# Shaping a minibinder interface against ThiS

The target was the thiamine biosynthesis protein ThiS from Alcaligenaceae.

Target sequence: MTTISISVNGLERTVEQGTTLAALVEQLQTEARQETDPTAVATAVNEIFVSRSARETYTLQANDAVFTFSPITGG

Starting minibinder: DEIERLLEEFREKIRAAGLAELASSREDYKSNIAIDTIYRRLVSIIRQQLDKSGFPSSEERVRAMRVMIETVFNWLKERAQ

Modelled complex:
Amino acid sequence: MTTISISVNGLERTVEQGTTLAALVEQLQTEARQETDPTAVATAVNEIFVSRSARETYTLQANDAVFTFSPITGG
Amino acid sequence: DEIERLLEEFREKIRAAGLAELASSREDYKSNIAIDTIYRRLVSIIRQQLDKSGFPSSEERVRAMRVMIETVFNWLKERAQ
């Protein structure tokens, strides 16, 4: 039923209430037609770095400011 | 001017981390080129995000830049493990 509004890299985005940061990262990777690889993305929420392992336990809140960055593939 | 200082500090952090790793691997030439390429790509992406964000003040732009740099640097450290 319910969606919330967040920002991702300064752009407004709507996600379902209850979405974890890990799920958001997966959605973003799929939209970019990239492999779903959590180690290839850096994340922060509200100016605080969120490690790969912490993403699964962080539930996004309305008006969260999410930073994601996918700098390098390969190597 | 503060943004440029933050970017230079970021470049030095990447270089220092890359140089320490390179000393153990002995591929200094290729790694220096790769580090420079990585730095330029990261800076370009960060600048694009700042431009899209529309931060209204210089202090907010510097704060956002600092967060972005710190986030990327912590991510690099995670990958190096």

All structures and binding changes here come from a model's predictions for each variant, not from measurement.

## The helices facing target Glu47, Phe67 and Pro71

The first variant, V67P, came out behind the starting design in the prediction. Binder Val67, in helix 5, had rested against target Glu47, and with proline there the binder could not be placed reliably. Proline lacks the backbone NH that a helix needs, so it probably distorted the binding surface.

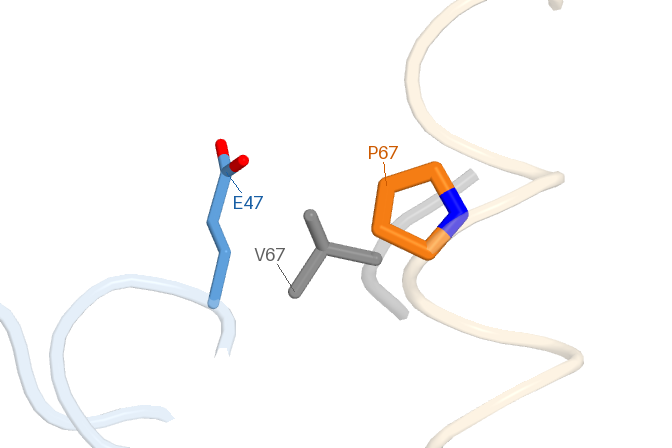
V67P beside target Glu47, with the old side chain in gray, the new one in orange and the target in blue. These views use one predicted model apiece and draw its polar contacts as dashes; the description keeps to bonds found in a majority of the models.

Pairing R41L with E78R weakened the modelled interaction. Binder Arg41, in helix 4, had hydrogen-bonded to the backbone of target Pro71, while binder Glu78, in helix 5, lay against target Arg52. No dependable binding mode emerged. Bringing two arginines together may have caused repulsion, but the effects of the two mutations could not be separated.

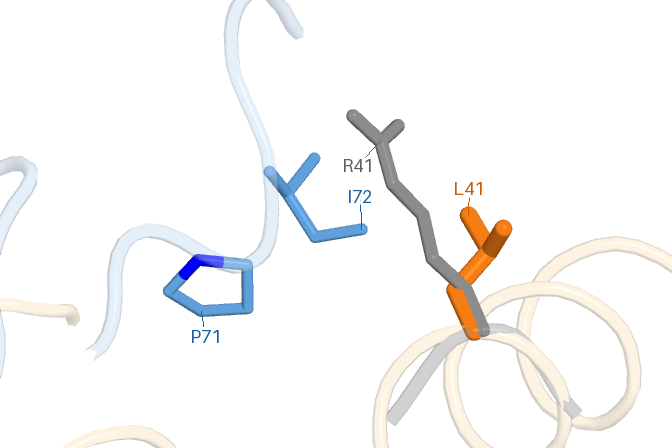
R41L near target Pro71 and Ile72, with the variant laid onto the parent's pose.

V67R was predicted to destabilize the complex. An arginine next to target Glu47 might have formed a salt bridge, but the docking became too uncertain to show one. My reading is that the compact valine suited this part of the binder better than a long, charged side chain.

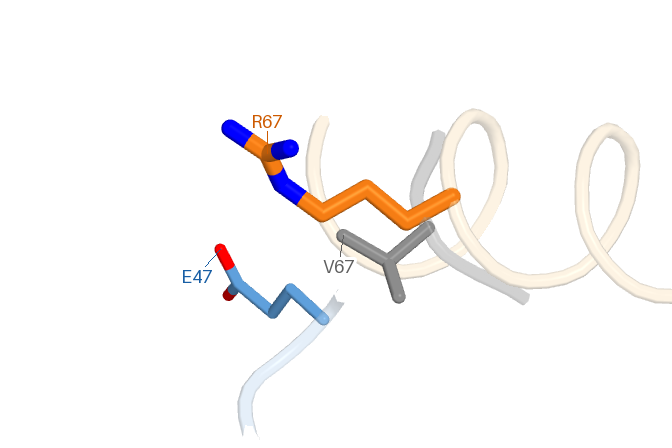
V67R beside target Glu47.

With R41K, predicted binding stayed about the same, and the parent was retained. The lysine lost the hydrogen bond to target Pro71 and found no stable partner, and binder Trp75 lost its contact with target Val41. That hydrogen bond was apparently dispensable, at least with the positive charge preserved.

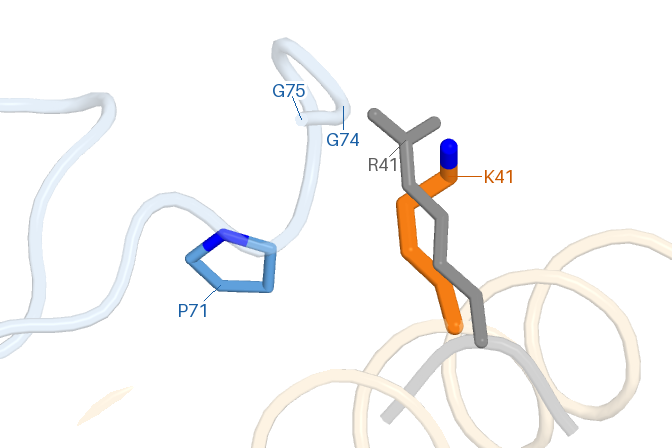
R41K near target Pro71, Gly74 and Gly75.

The combination of V67A and T71K fell behind in the prediction. Binder Thr71 had nestled among target Ala42, Thr43, Ala44, Phe49 and Phe67, and the variant had no convincing placement. Lysine was probably too long and too charged for that largely nonpolar patch, although trimming the valine beside target Glu47 may also have contributed.

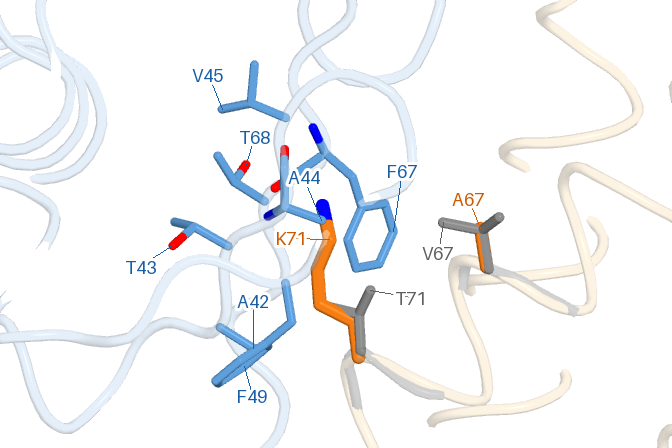
T71K and V67A laid onto the parent's pose, with target residues including Ala42, Thr43, Ala44, Phe49 and Phe67.

Q49E together with V67E gave a weaker modelled interaction. In the parent, binder Gln49 reached from helix 4 to target Asn9 and Phe67; in the variant, the arrangement of the chains was uncertain. One new carboxylate would have faced target Glu47 and the other an aromatic ring, and either could have been costly.

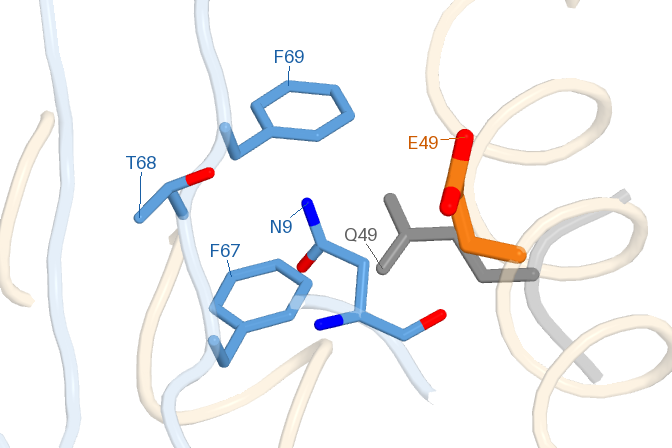
Q49E laid onto the parent's pose, near target Asn9, Phe67, Thr68 and Phe69.

## The binder loop and its flanking helices

P56T strengthened the modelled interaction and became the new parent. Neither proline nor threonine at this loop position made lasting contact with the target, but the surroundings shifted. Binder Gly54 gained a backbone-to-backbone hydrogen bond with target Asn9, and binder Ile45 and Gln49 reached target Pro71 and Phe69, respectively. Binder Leu42, Thr71 and Trp75 gave up some packing. Removing the proline's constraint may have let the loop settle against the target.

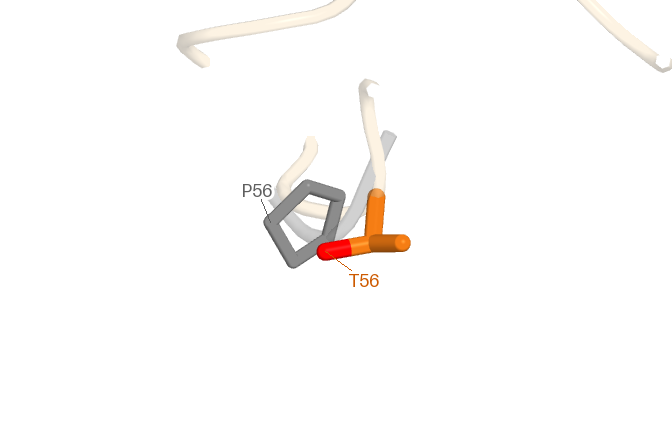
P56T, with the old binder laid onto the new pose and no target residue close enough to draw.

The next variant added I45V and V72T and came out ahead in the prediction, so both were carried forward. The shorter Val45 in binder helix 4 kept target Pro71 and also met target Gly74. In helix 5, binder Thr72 lay against target Phe69, as the similarly shaped valine had. A closer fit of helix 4 is plausible, but neither mutation was tried alone.

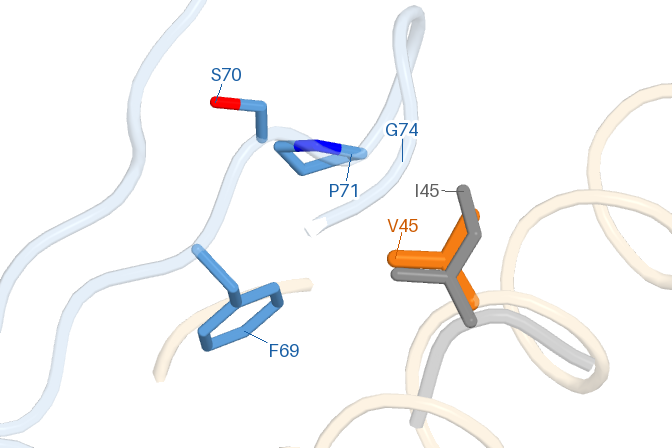
I45V with target Phe69, Ser70, Pro71 and Gly74.

Introducing G54Y and R79E was predicted to destabilize the complex. The tyrosine lay against target Gly10 and Leu11, but the glycine's backbone hydrogen bond to target Asn9 was gone. Binder Arg79, in helix 5, had only grazed target Thr39 and Ile72, whereas glutamate formed a salt bridge with target Arg52. I suspect that the loop geometry allowed by glycine was worth more than these new contacts, though the paired mutations leave that open.

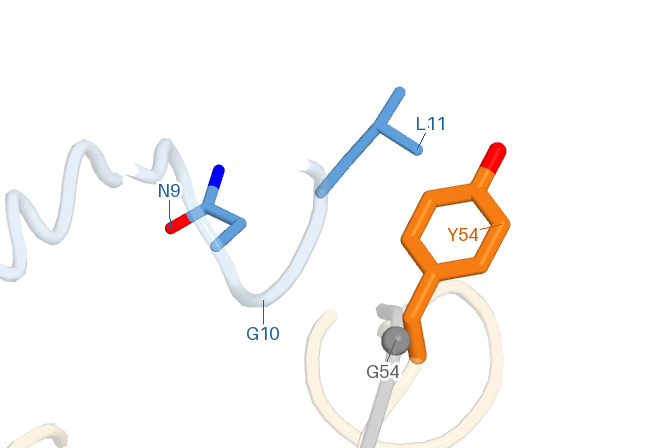
G54Y beside target Asn9, Gly10 and Leu11.

W75F made the modelled interaction stronger and was kept. In helix 5, binder Trp75 had hydrogen-bonded to the backbone of target Thr39 and touched target Ala42, Pro71 and Ile72. Phenylalanine gave up the bond, kept that packing and added target Ala40 and Val41. Nearby, binder Arg79 settled against target Ile72, while binder Thr72 left target Phe69. The smaller ring seems to have fitted this nonpolar site well enough to outweigh the lost hydrogen bond.

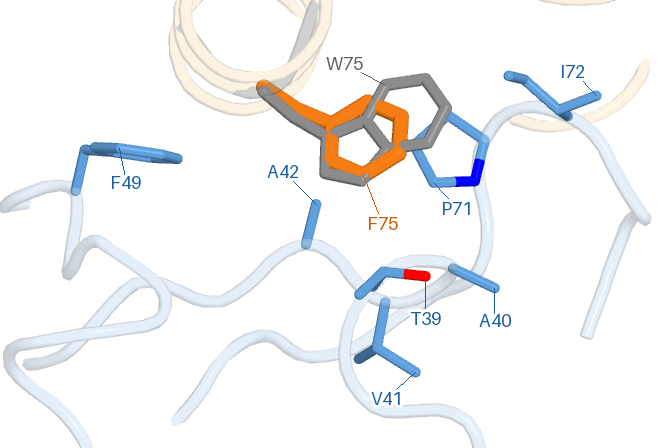
W75F among target Thr39, Ala40, Val41, Ala42, Phe49, Pro71 and Ile72.

L42I left the prediction essentially level and was not adopted. Leu42, in binder helix 4, had sat against target Pro71, which isoleucine only brushed. Meanwhile, binder Arg41 picked up target Ile72 and binder Thr71 picked up target Ala44, perhaps offsetting the looser contact.

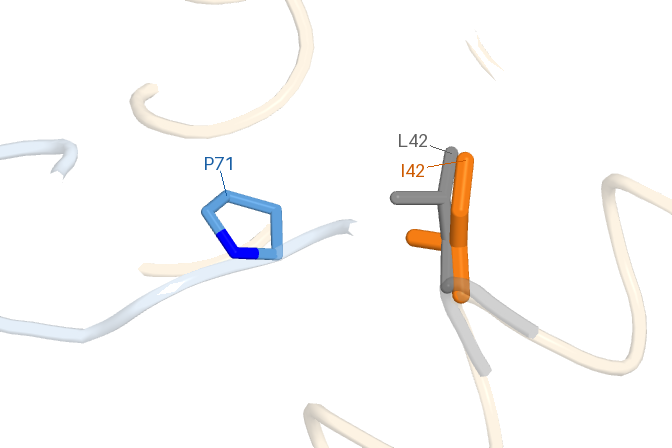
L42I beside target Pro71.

The I69A variant trailed the parent in the prediction. Neither side chain at this helix 5 position consistently touched the target, and the only contact lost was between binder Val45 and target Gly74. The contacts explain little here; isoleucine may have supported the binder's own helical packing.

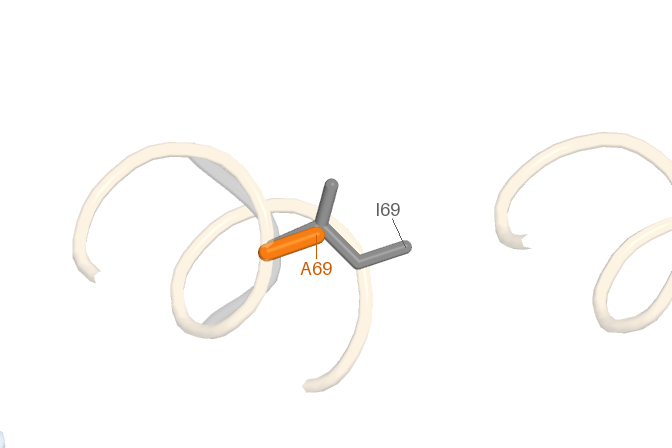
I69A, with no target residue close enough to draw.

## The patches around target Asn9 and Arg52

With F55R and R79Q, the modelled interaction became much weaker. Phe55, in the binder loop, had covered target Asn9, Gly10 and Phe67, and arginine held none of them. The hydrogen bond from binder Gly54 to target Asn9 also disappeared, as did the contact of binder Ala64 with target Phe67. Binder Gln79 preserved the parent's hydrogen bond to the backbone of target Thr39 and added one to target Arg52, which made the loop mutation the likelier cause.

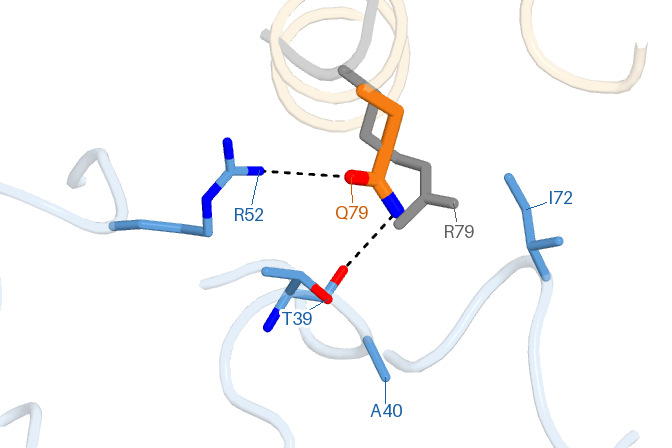
R79Q near target Thr39, Ala40, Arg52 and Ile72.

Q49M combined with E78Q came out behind in the prediction. Methionine retained the glutamine's contact with target Phe69 and added target Asn9. Binder Glu78 had lain along target Ser51 and Arg52, hydrogen-bonding to the latter's backbone, but its replacement merely skimmed target Phe49 and Ser51. Losing that bond and a negative charge near an arginine could explain the result, although a cost from the methionine cannot be excluded.

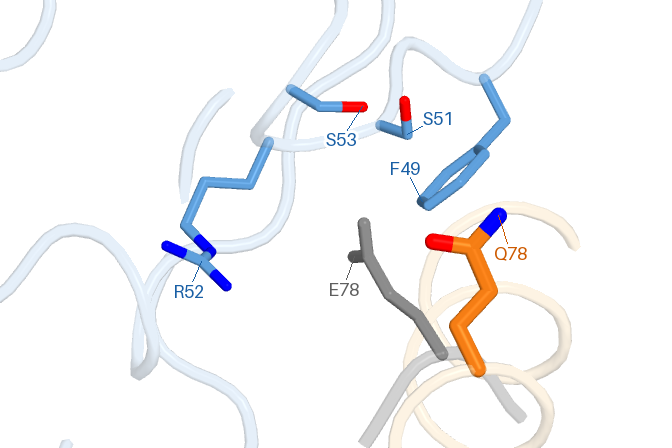
E78Q with target Phe49, Ser51, Arg52 and Ser53.

F55A on its own was predicted to destabilize the complex severely. Without the ring, the contacts with target Asn9, Gly10 and Phe67 vanished, and binder Gly54 again lost its backbone hydrogen bond. Binder Val45 and Arg63 also lost packing against target Gly74 and Glu47, respectively. This variant isolated the importance of binder Phe55, which probably both covered a nonpolar surface and held the loop in position.

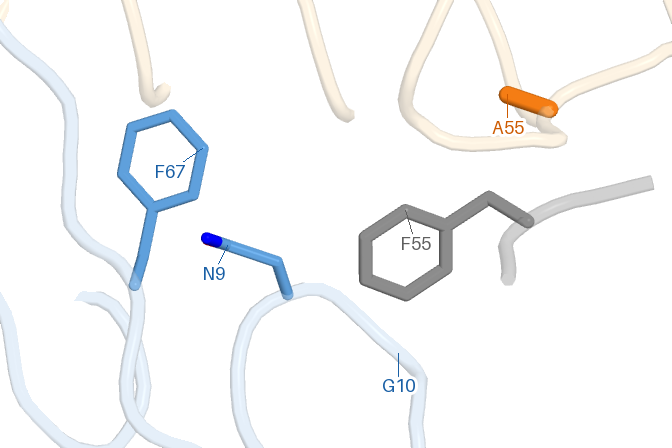
F55A facing target Asn9, Gly10 and Phe67.

## The aromatic surface of target Phe49, Phe67 and Phe69

I46L and K52R, both in helix 4, were together predicted to stabilize the complex and passed into the parent. Binder Ile46 had made no persistent target contact, whereas leucine reached target Phe69. Binder Arg52 only grazed target Leu11, as lysine had, and target Gly75. Elsewhere, binder Thr71 gained target Ala44, while binder Arg63 and Arg79 lost some packing. Leucine's different branching, which brought a nonpolar side chain to the aromatic ring, is an appealing explanation, but its share was not isolated.

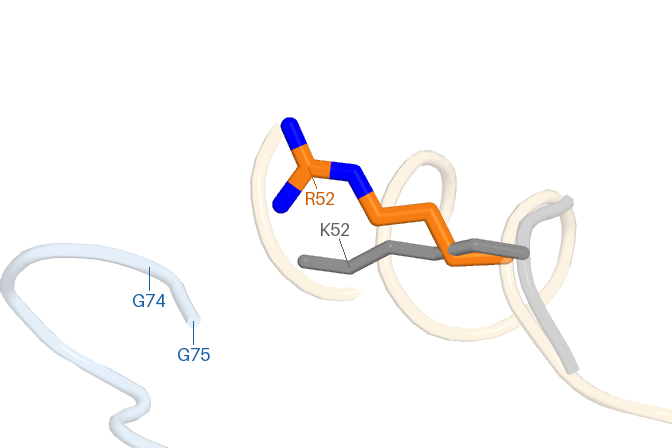
K52R near target Gly74 and Gly75.

V67I made no appreciable difference to predicted binding, so valine stayed. Both side chains touched target Glu47 and Phe67. Unlike the proline and arginine tried earlier, isoleucine preserved the branched, nonpolar character of this binder position, and its extra carbon found no new partner.

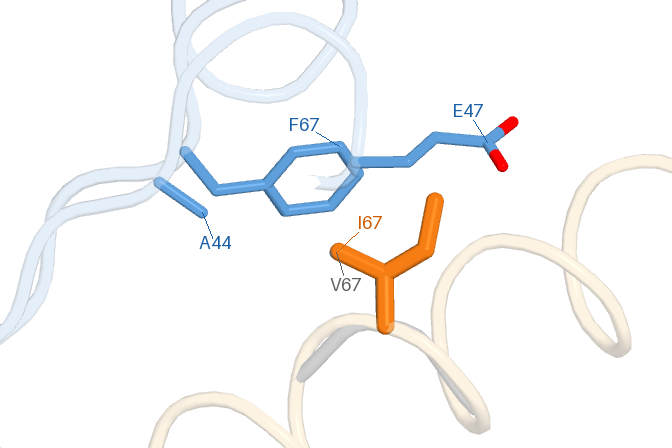
V67I with target Ala44, Glu47 and Phe67.

A variant carrying A16D and N74A ran about even with the parent in the prediction and was set aside. Binder position 16, in helix 1, did not engage the target in either form. In helix 5, alanine touched target Phe49 as binder Asn74 had, suggesting that the contact did not need the amide.

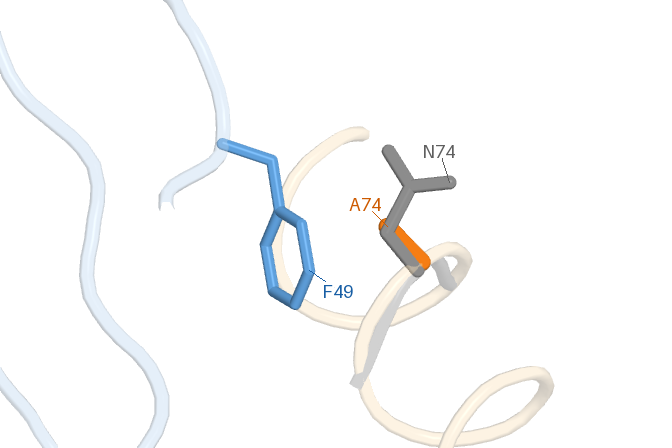
N74A beside target Phe49.

A64E with T72S fell far behind in the prediction. In the parent's helix 5, Ala64 sat against target Phe67 and Thr72 against target Pro71; the variant yielded no trustworthy complex. Glutamate may have forced bulk and charge against the aromatic ring, while serine removed a methyl group available for packing. Either or both could have been responsible.

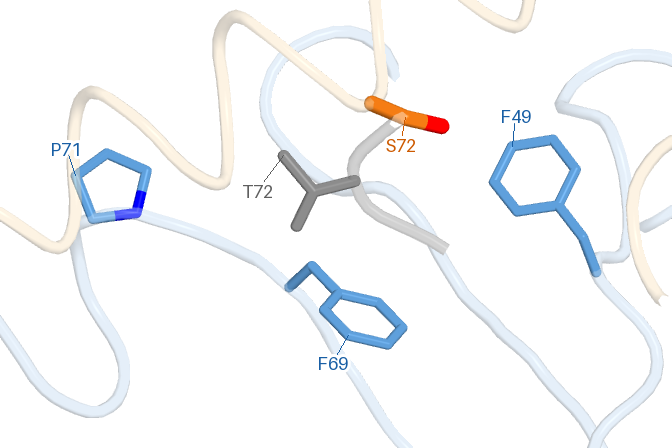
T72S near target Phe49, Phe69 and Pro71.

## The interface as a whole

The best design carried I45V, I46L, K52R, P56T, V72T and W75F. It came out far ahead of the starting design in the prediction, and its interface was modelled with confidence.

Final sequence: DEIERLLEEFREKIRAAGLAELASSREDYKSNIAIDTIYRRLVSVLRQQLDRSGFTSSEERVRAMRVMIETTFNFLKERAQ

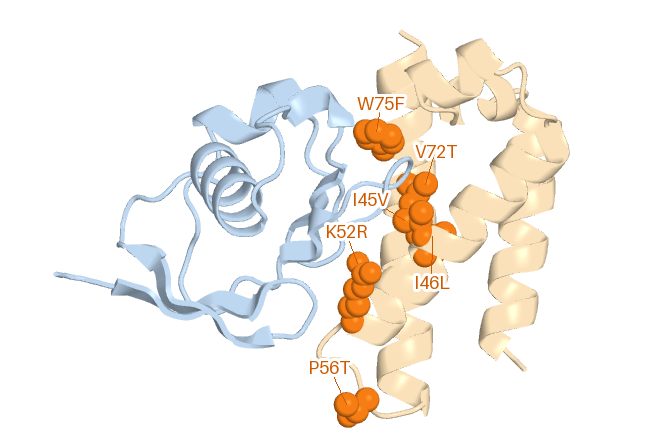
The whole final complex, with the target in pale blue, the binder in pale orange and side chains that differ from the start as orange spheres.

The predictions favored a binder that covered target Phe49, Phe67, Phe69 and Pro71 with two helices and secured the connecting loop at target Asn9. In that loop, the clearest requirement was the aromatic ring of binder Phe55. Alongside it, the favored loop had glycine at 54, making the backbone hydrogen bond, and threonine in place of proline at 56.

On the binder's helices, the predictions preferred closely fitting, mostly uncharged side chains. Helix 4 presented Leu42 and Val45 to target Pro71, and Leu46 and Gln49 to target Phe69. Helix 5 supplied a small Ala64, valine or isoleucine at 67, a nonpolar Met68, compact threonines at 71 and 72, and phenylalanine in preference to tryptophan at 75. Complementary charges flanked this stretch, with binder Arg63 at target Glu47 and binder Glu78 at target Arg52. Several of these assignments rest only on paired mutations or modelled contacts, and binder positions 41, 42 and 74 tolerated some change.

The predictions argued against removing the binder's Phe55 ring, placing proline or arginine at 67, or shrinking Ile69, even though it made no steady contact with the target. Variants that put new charges at binder positions 49, 64 or 71, or removed the acid at 78, also fared worse in the model, though always in the company of a second mutation.